Side-chain replacements in a minibinder against an Actinomadura DUF5753 protein

The target is a DUF5753 domain-containing protein from Actinomadura.

Target sequence: MGEMRGLGDRAERYVLKWRTRLGKETTTQHLDLLVAALLPGEWRFVKFYRSDVHPMPMPLLWISGAEDIGLVVTVLATPGGTWGYYEAQRGRHGYLFPCGNAAQAGMQIDRLLRDRINQRRPPIY

Starting binder sequence: QKKKLKKLKKKFLKLLKKAIKKLKKKLKKKAAGGDDDFDDVFLEVASDLILQMKKEGKKLGVDPDDVYNMAKFFVYLFYKMFEFILKLLKAQ

A model of the two together, with the target as the first chain:
Amino acid sequence: MGEMRGLGDRAERYVLKWRTRLGKETTTQHLDLLVAALLPGEWRFVKFYRSDVHPMPMPLLWISGAEDIGLVVTVLATPGGTWGYYEAQRGRHGYLFPCGNAAQAGMQIDRLLRDRINQRRPPIY
Amino acid sequence: QKKKLKKLKKKFLKLLKKAIKKLKKKLKKKAAGGDDDFDDVFLEVASDLILQMKKEGKKLGVDPDDVYNMAKFFVYLFYKMFEFILKLLKAQ
Repeated sequence: MGEMRGLGDRAERYVLKWRTRLGKETTTQHLDLLVAALLPGEWRFVKFYRSDVHPMPMPLLWISGAEDIGLVVTVLATPGGTWGYYEAQRGRHGYLFPCGNAAQAGMQIDRLLRDRINQRRPPIY
Repeated sequence: QKKKLKKLKKKFLKLLKKAIKKLKKKLKKKAAGGDDDFDDVFLEVASDLILQMKKEGKKLGVDPDDVYNMAKFFVYLFYKMFEFILKLLKAQ
């Protein structure tokens, strides 16, 4: 019973890894949609992905803000043929929001980043 | 100016060497434990490297665009090193 679940979990992780590695175009499309959703904010973006010149199977998006606050986002395959935005530093433990609604994902990531910046700034008296 | 960029390049090289050492250590530990999910190690160490490179650029007062362009180059090198180390581990 437990060995059968363990084998299923390893197989699922292998499939998700394979989907992610082969889905570079899908992952970069989701990252670009996130960039577009975040444009109204005061963020800078650095894209660590190239499609035709330097294929990077694990694309990274660096979202940079004030106070040395930044977030590195990637897109990883999730069960059910879907995709998720992840904080890359935390790997599979860094799930942030599902792909498919970049406006909602952008709002959540913008809030996360603004909260981190506010925690760094001294209060104004 | 050009002096600040040369100093930043030296700092980024030091950061890259430290990141590669950390990558090797973490990958060997995962391999010894029978775990083959190496992508999380890359994501973790690459993200730390990127954030450290921003901090160094700010300390030296380098134009953010120059920091970002240089970081792209060093992150690409880090990725190529990750691929190389994985090939060595799998050949064992």

Every structure and binding outcome described here comes from computation rather than experiment.

1. Introducing Ser47 to Met into the binder's second helix greatly decreases its predicted affinity. Serine lies against target Val72 and Gln89 and hydrogen-bonds to the Gln89 backbone. Methionine keeps both neighbors but loses that bond, and binder Asp40 lets go of target Gly91 and Arg92. The longer side chain may be too bulky here. The starting design remains the template, the best design so far.

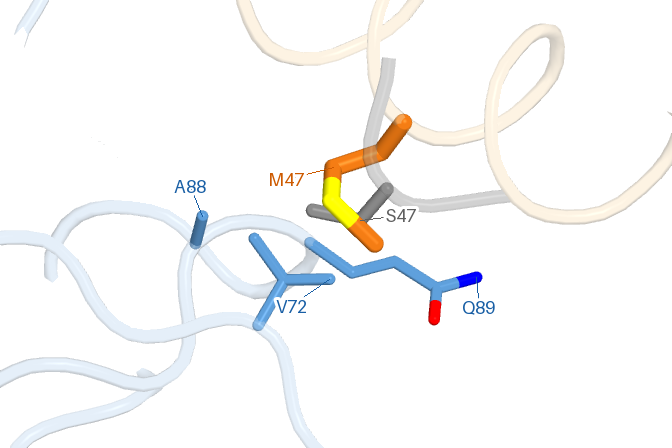
Binder Ser47 to Met beside target Val72, Ala88 and Gln89, with the old side chain gray, the new one orange and target residues blue. The close-ups each come from a single predicted structure, whose polar contacts are dashed; only those that persist from model to model count as bonds in the text.

2. The variant with Ile50 to Tyr and Lys72 to Tyr is predicted to associate less readily than the template. Binder Ile50 nestles among Phe48, Trp62 and Val72, a hydrophobic patch on the target's strands, whereas tyrosine misses Val72. At binder position 72, in the third helix, the new ring gives up target Val46, keeps Phe48 and reaches Ser51, His54 and Met56. Despite these added contacts the pair is dropped, and neither replacement can be blamed separately.

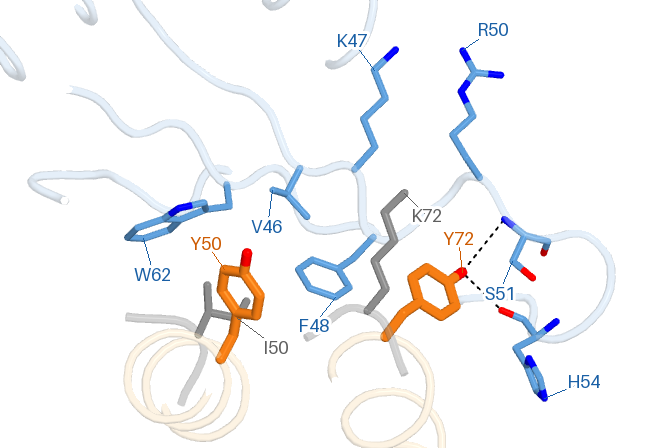
Binder Ile50 to Tyr and Lys72 to Tyr near target Val46, Phe48, Ser51, His54 and Trp62.

3. The binder bearing Val75 to Leu performs like the template in the prediction. From the third helix, valine rests on target Phe48, and the longer leucine touches Met56 as well. Both side chains suit these nonpolar neighbors, but the extra reach brings no clear benefit, so valine stays.

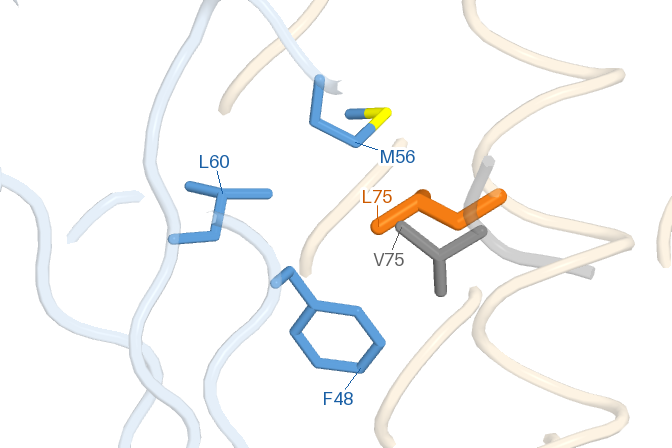
Binder Val75 to Leu with target Phe48, Met56 and Leu60.

4. Ala71 to Tyr, also in the third helix, seems to leave predicted affinity intact. Alanine only grazes target Phe48, while tyrosine sits against it. Elsewhere, binder Asp63 gains a salt bridge to target Arg44, but the hydrogen bonds to target Arg92 and Ser64 disappear. Gains and losses may cancel, and the template is unchanged.

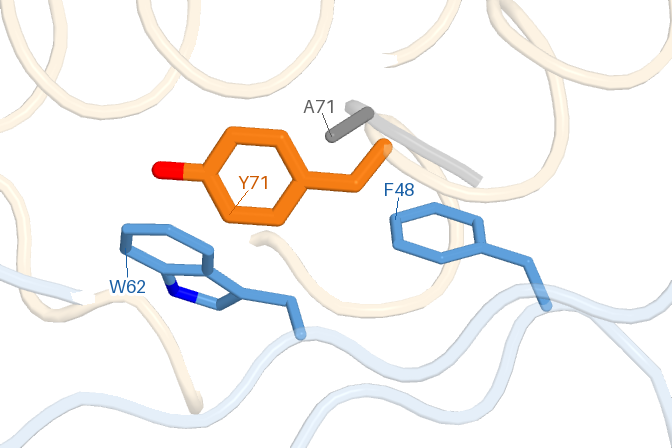
Binder Ala71 to Tyr beside target Phe48 and Trp62.

5. Relative to the template, Ile50 to Arg severely weakens the predicted association. The variant cannot be placed reliably on the target, so there are no new contacts to interpret. Isoleucine covers target Phe48, Trp62 and Val72, and burying a charge among those nonpolar groups is probably costly. Ile50 is retained.

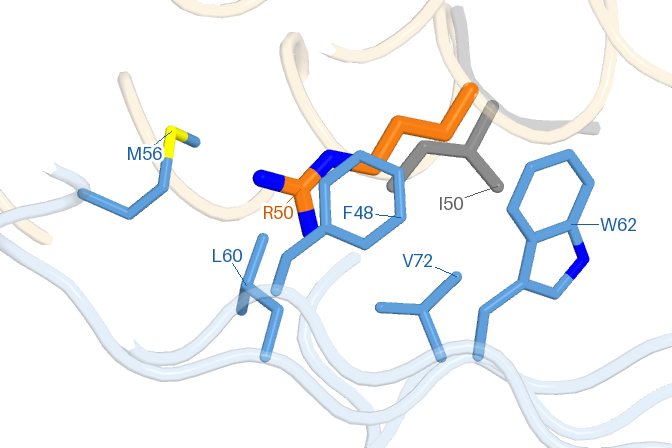
Binder Ile50 to Arg with target Phe48, Leu60, Trp62 and Val72.

6. Introducing Ala46 to Glu and Ile50 to Lys sharply decreases predicted affinity. Again, no dependable binding arrangement emerges. Ala46 lies one helical turn from Ile50 and brushes target Leu60, so both new charges would face hydrophobic surface. The result agrees with the arginine variant, although the glutamate's share is unknown. Neither replacement is kept.

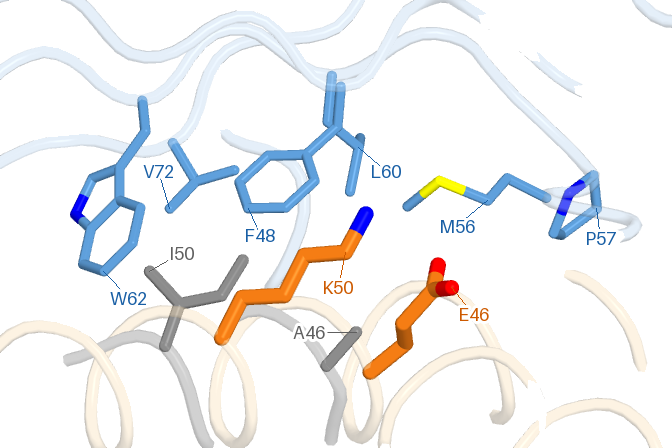
Binder Ala46 to Glu and Ile50 to Lys near target Phe48, Leu60, Trp62 and Val72.

7. The Asp40 to Glu variant is expected to associate more readily than the template. In the second helix, both acids lie against target loop residues Gly91 and Arg92 and hydrogen-bond to the Arg92 backbone. The only other difference is that binder Leu43 loses target Leu76, so the contacts do not explain the gain. Glutamate's longer reach or greater preference for helices might help. This variant becomes the template.

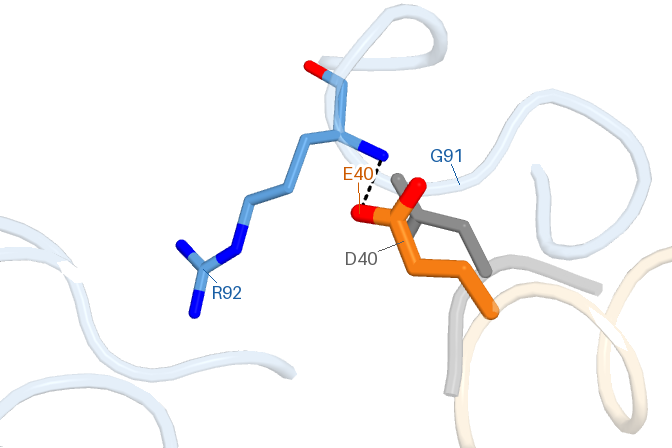
Binder Asp40 to Glu beside target Gly91 and Arg92.

8. The binder bearing Phe42 to Trp is predicted to outperform the template. Phenylalanine, in the second helix, meets target Met58, while the larger indole ring spans both Met58 and Leu60. Wider hydrophobic coverage may outweigh the loss of binder Ser47's hydrogen bond to target Gln89 and binder Lys58's salt bridge to target Asp68. Trp42 joins Glu40 in the template.

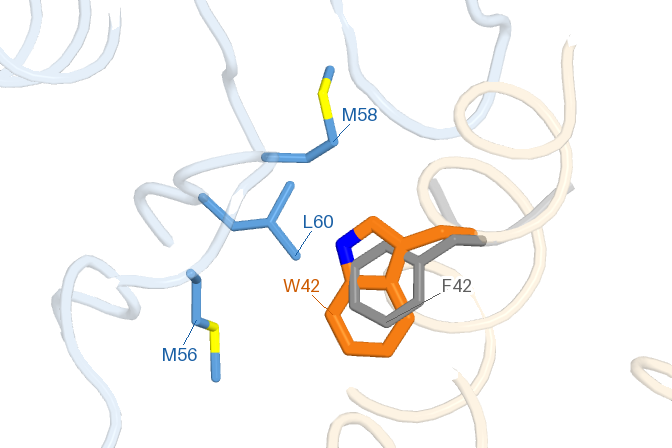
Binder Phe42 to Trp with target Met56, Met58 and Leu60.

9. Asp39 to Leu together with Asp48 to Ser seems to diminish predicted affinity. Both sit in the second helix. Leucine preserves contact with target Met58 but cannot form aspartate's salt bridge to Arg21, on a target helix. Serine hardly reaches target Gln89, to which Asp48 hydrogen-bonds. Either lost polar interaction could matter, and both aspartates stay.

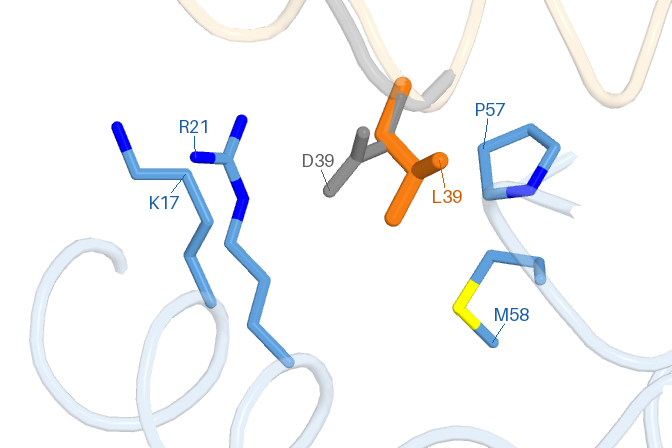
Binder Asp39 to Leu near target Lys17, Arg21, Pro57 and Met58.

10. Relative to the template, Glu44 to Gly does not appreciably alter the predicted association. This second-helix position has only glancing contact with target Ala88 and Gln89 before and after, while binder Ser47 recovers its bond to the Gln89 backbone. The glutamate side chain appears to contribute little, but removing it offers no advantage, so it remains.

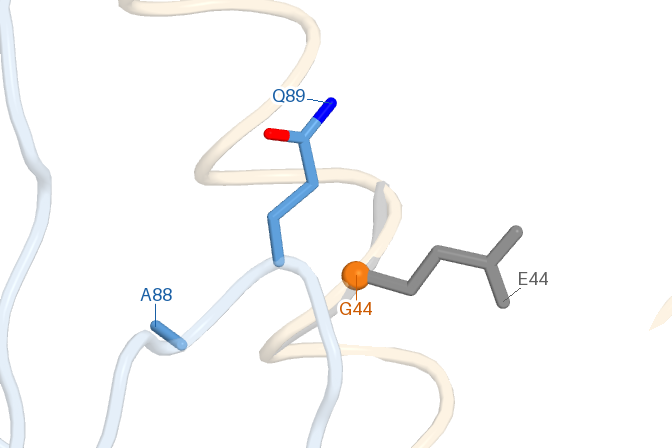
Binder Glu44 to Gly beside target Ala88 and Gln89.

11. Introducing Leu51 to Met leaves predicted affinity essentially unchanged. Leucine extends from the second helix to Gly70 and Val72 on a target strand, and methionine retains only Gly70. This position appears to accept either of these similarly sized nonpolar side chains. The template keeps leucine.

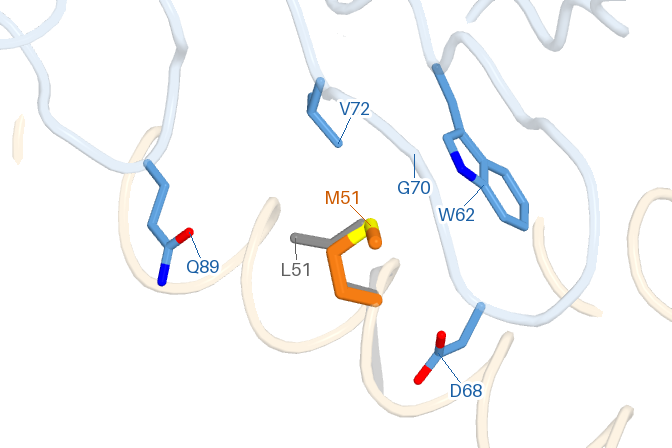
Binder Leu51 to Met with target Trp62, Gly70 and Val72.

12. The Val75 to Leu variant, now made on the template carrying Glu40 and Trp42, is predicted to associate far less readily. Leucine still touches target Phe48 but lacks the Met56 contact seen in variant 3, and binder Tyr79 picks up target Pro55. These small shifts do not account for so large a drop. A replacement tolerated in one background can evidently be costly in another, and Val75 stays.

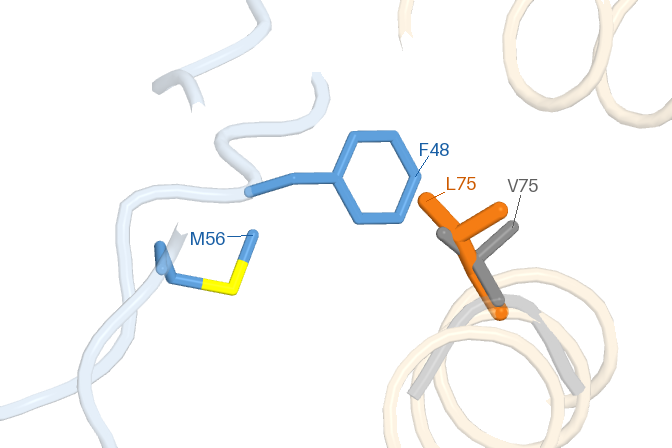
Binder Val75 to Leu beside target Phe48 and Met56.

13. The binder bearing Asp39 to Asn and Val75 to Ala underperforms the template by a wide margin in the prediction. Asparagine touches target Pro57 and Met58 but, being neutral, forfeits the Arg21 salt bridge. Alanine still meets target Phe48, though with less surface to offer. The lost charge echoes variant 9, but the smaller side chain at 75 could also be responsible. The pair is discarded.

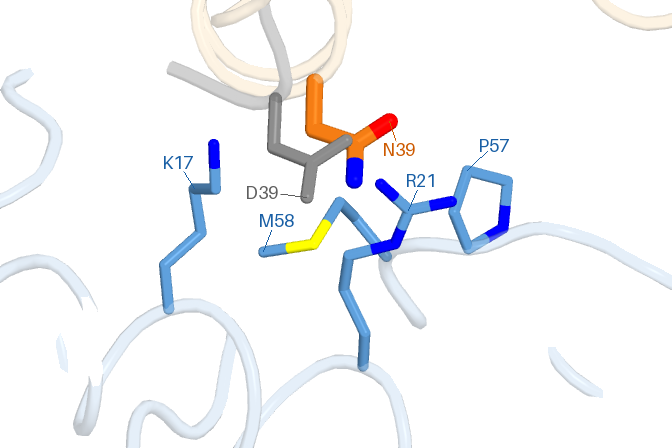
Binder Asp39 to Asn near target Lys17, Arg21, Pro57 and Met58.

14. Leu43 to Gly combined with Lys54 to Arg seems to enhance predicted affinity. Both are in the second helix. Glycine gives up leucine's packing against target Met58, Thr74 and Ala88. Arginine, like lysine, lies against target Trp62 and Asp68, but hydrogen-bonds to the Glu67 backbone in place of Ser64 and the backbones of Gly65 and Ile69. Binder Asp39 also gains a salt bridge to target Lys24. Removing bulk may let the helix settle differently, or arginine may better suit the aromatic ring and acidic loop. Neither is tested alone, and both enter the template.

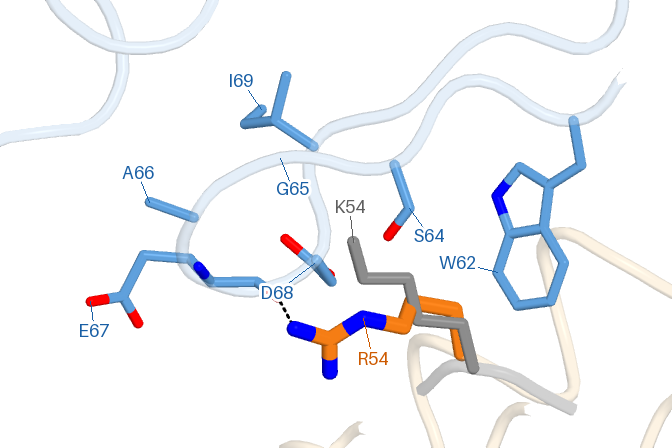
Binder Lys54 to Arg with target Trp62, Ser64, Glu67 and Asp68.

15. Relative to the template, Asp36 to Glu with Tyr79 to Asp makes little difference to the predicted association. From a binder loop, Asp36 forms salt bridges to target Lys17 and Arg21, whereas glutamate merely skims Arg21. In the third helix, Tyr79 covers target Ser51, Met56 and Pro57, and aspartate keeps only Met56. The contacts do not explain why these losses cost so little. The template stands.

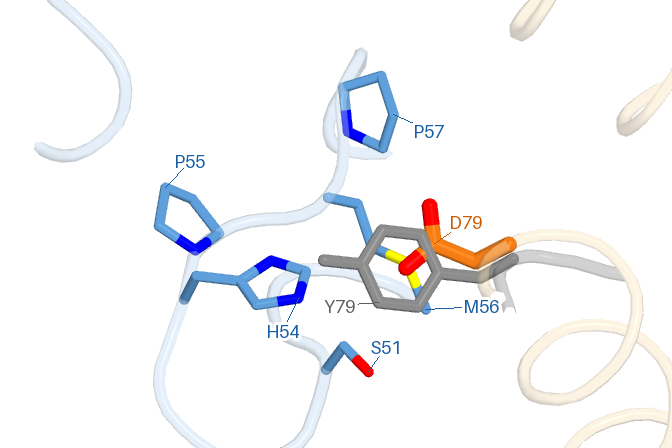
Binder Tyr79 to Asp beside target Ser51, Met56 and Pro57.

16. Introducing Trp42 to Phe and Phe82 to Tyr leaves predicted affinity about the same. In this template tryptophan spans target Met56, Pro57, Met58 and Leu60, while phenylalanine reaches only Pro57. Either ring at 82, in the third helix, rests on target Pro57. Tryptophan's advantage in variant 8 may depend on its surroundings, or Tyr82 may compensate for its removal. Trp42 and Phe82 remain.

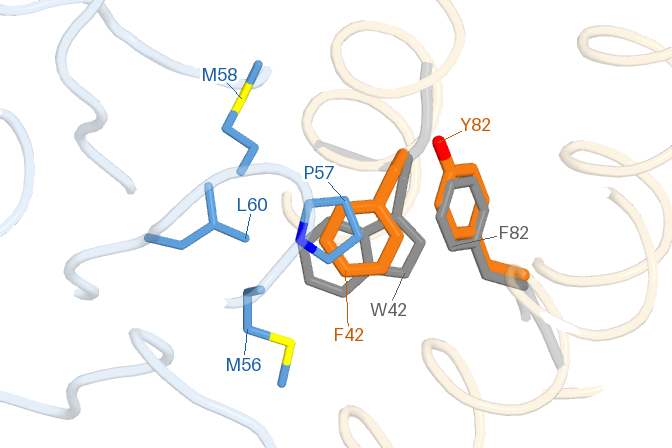
Binder Trp42 to Phe and Phe82 to Tyr with target Met56, Pro57, Met58 and Leu60.

17. The variant with Glu44 to Ser and Lys80 to Gly is expected to associate about as readily as the template. Serine trades glutamate's contact with target Gly91 for a hydrogen bond to the Gln89 backbone. Lys80, in the third helix, only brushes target Asp52, and glycine makes no persistent contact. Both positions look peripheral, consistent with variant 10 for position 44, and neither replacement is adopted.

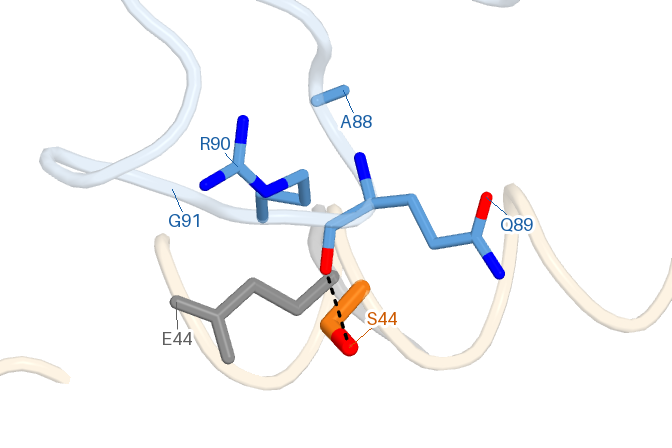
Binder Glu44 to Ser near target Ala88, Gln89, Arg90 and Gly91.

18. The binder bearing Asp39 to Glu and Asp48 to Ala is predicted to perform like the template. Glutamate preserves the salt bridges to target Arg21 and Lys24 and the contact with Pro57. Alanine still touches target Gln89 but cannot hydrogen-bond through its side chain. Read alongside variants 9 and 13, this suggests that the charge at 39 matters more than the hydrogen bond from 48. The template is retained.

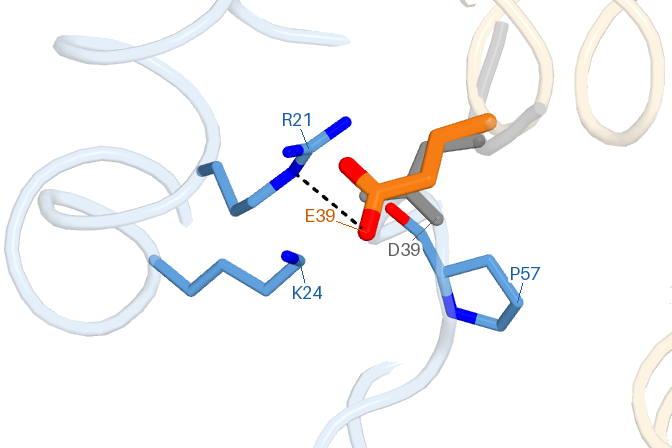
Binder Asp39 to Glu with target Arg21, Lys24 and Pro57.

The best design overall is variant 14, which carries Asp40 to Glu, Phe42 to Trp, Leu43 to Gly and Lys54 to Arg. It is predicted to bind far better than the starting design, with a confidently modelled interface.

Final binder sequence: QKKKLKKLKKKFLKLLKKAIKKLKKKLKKKAAGGDDDFDEVWGEVASDLILQMRKEGKKLGVDPDDVYNMAKFFVYLFYKMFEFILKLLKAQ

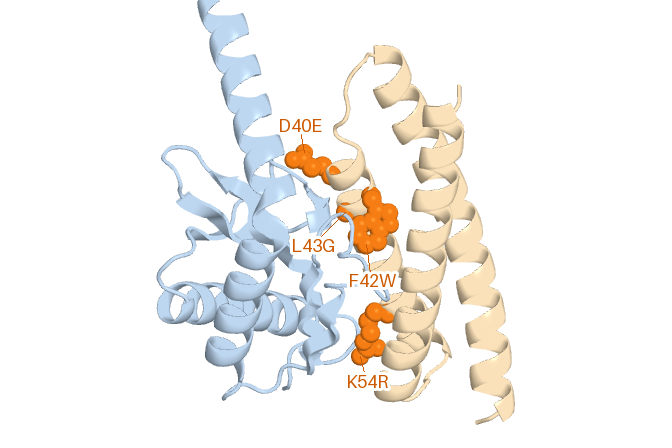
The whole final complex, with the target pale blue, the binder pale orange and the side chains that differ from the start as orange spheres.

The predictions favor a binder that covers the target's hydrophobic surface with nonpolar side chains of suitable size. Binder Ile50 sits on target Phe48, Trp62 and Val72, and Val75 is the safest choice tried beside target Phe48. An aromatic residue at binder position 42 covers the target's Met56 to Leu60 stretch, with tryptophan preferred in the only direct comparison. Binder Ser47 fits against target Val72 and Gln89, where a small side chain appears best.

Around that center, the predictions favor complementary charges: an acid at binder position 39 for target Arg21 and Lys24, and glutamate at 40 near target Arg92. Binder Arg54, supported only in combination with Gly43, meets target Trp62 and the acidic Glu67 and Asp68 loop. Binder Lys58, Asp65 and Tyr68 also contact the target in the final model but are never varied. Positions 44, 51 and 71 tolerate the replacements tried, as do 36, 48, 79, 80 and 82 in particular pairs.

The predictions argue against a positive charge at binder position 50 and methionine at 47. With less certainty, because the evidence comes from paired replacements or depends on the template, they also argue against tyrosine at 50, a neutral residue at 39 and any change of size at 75.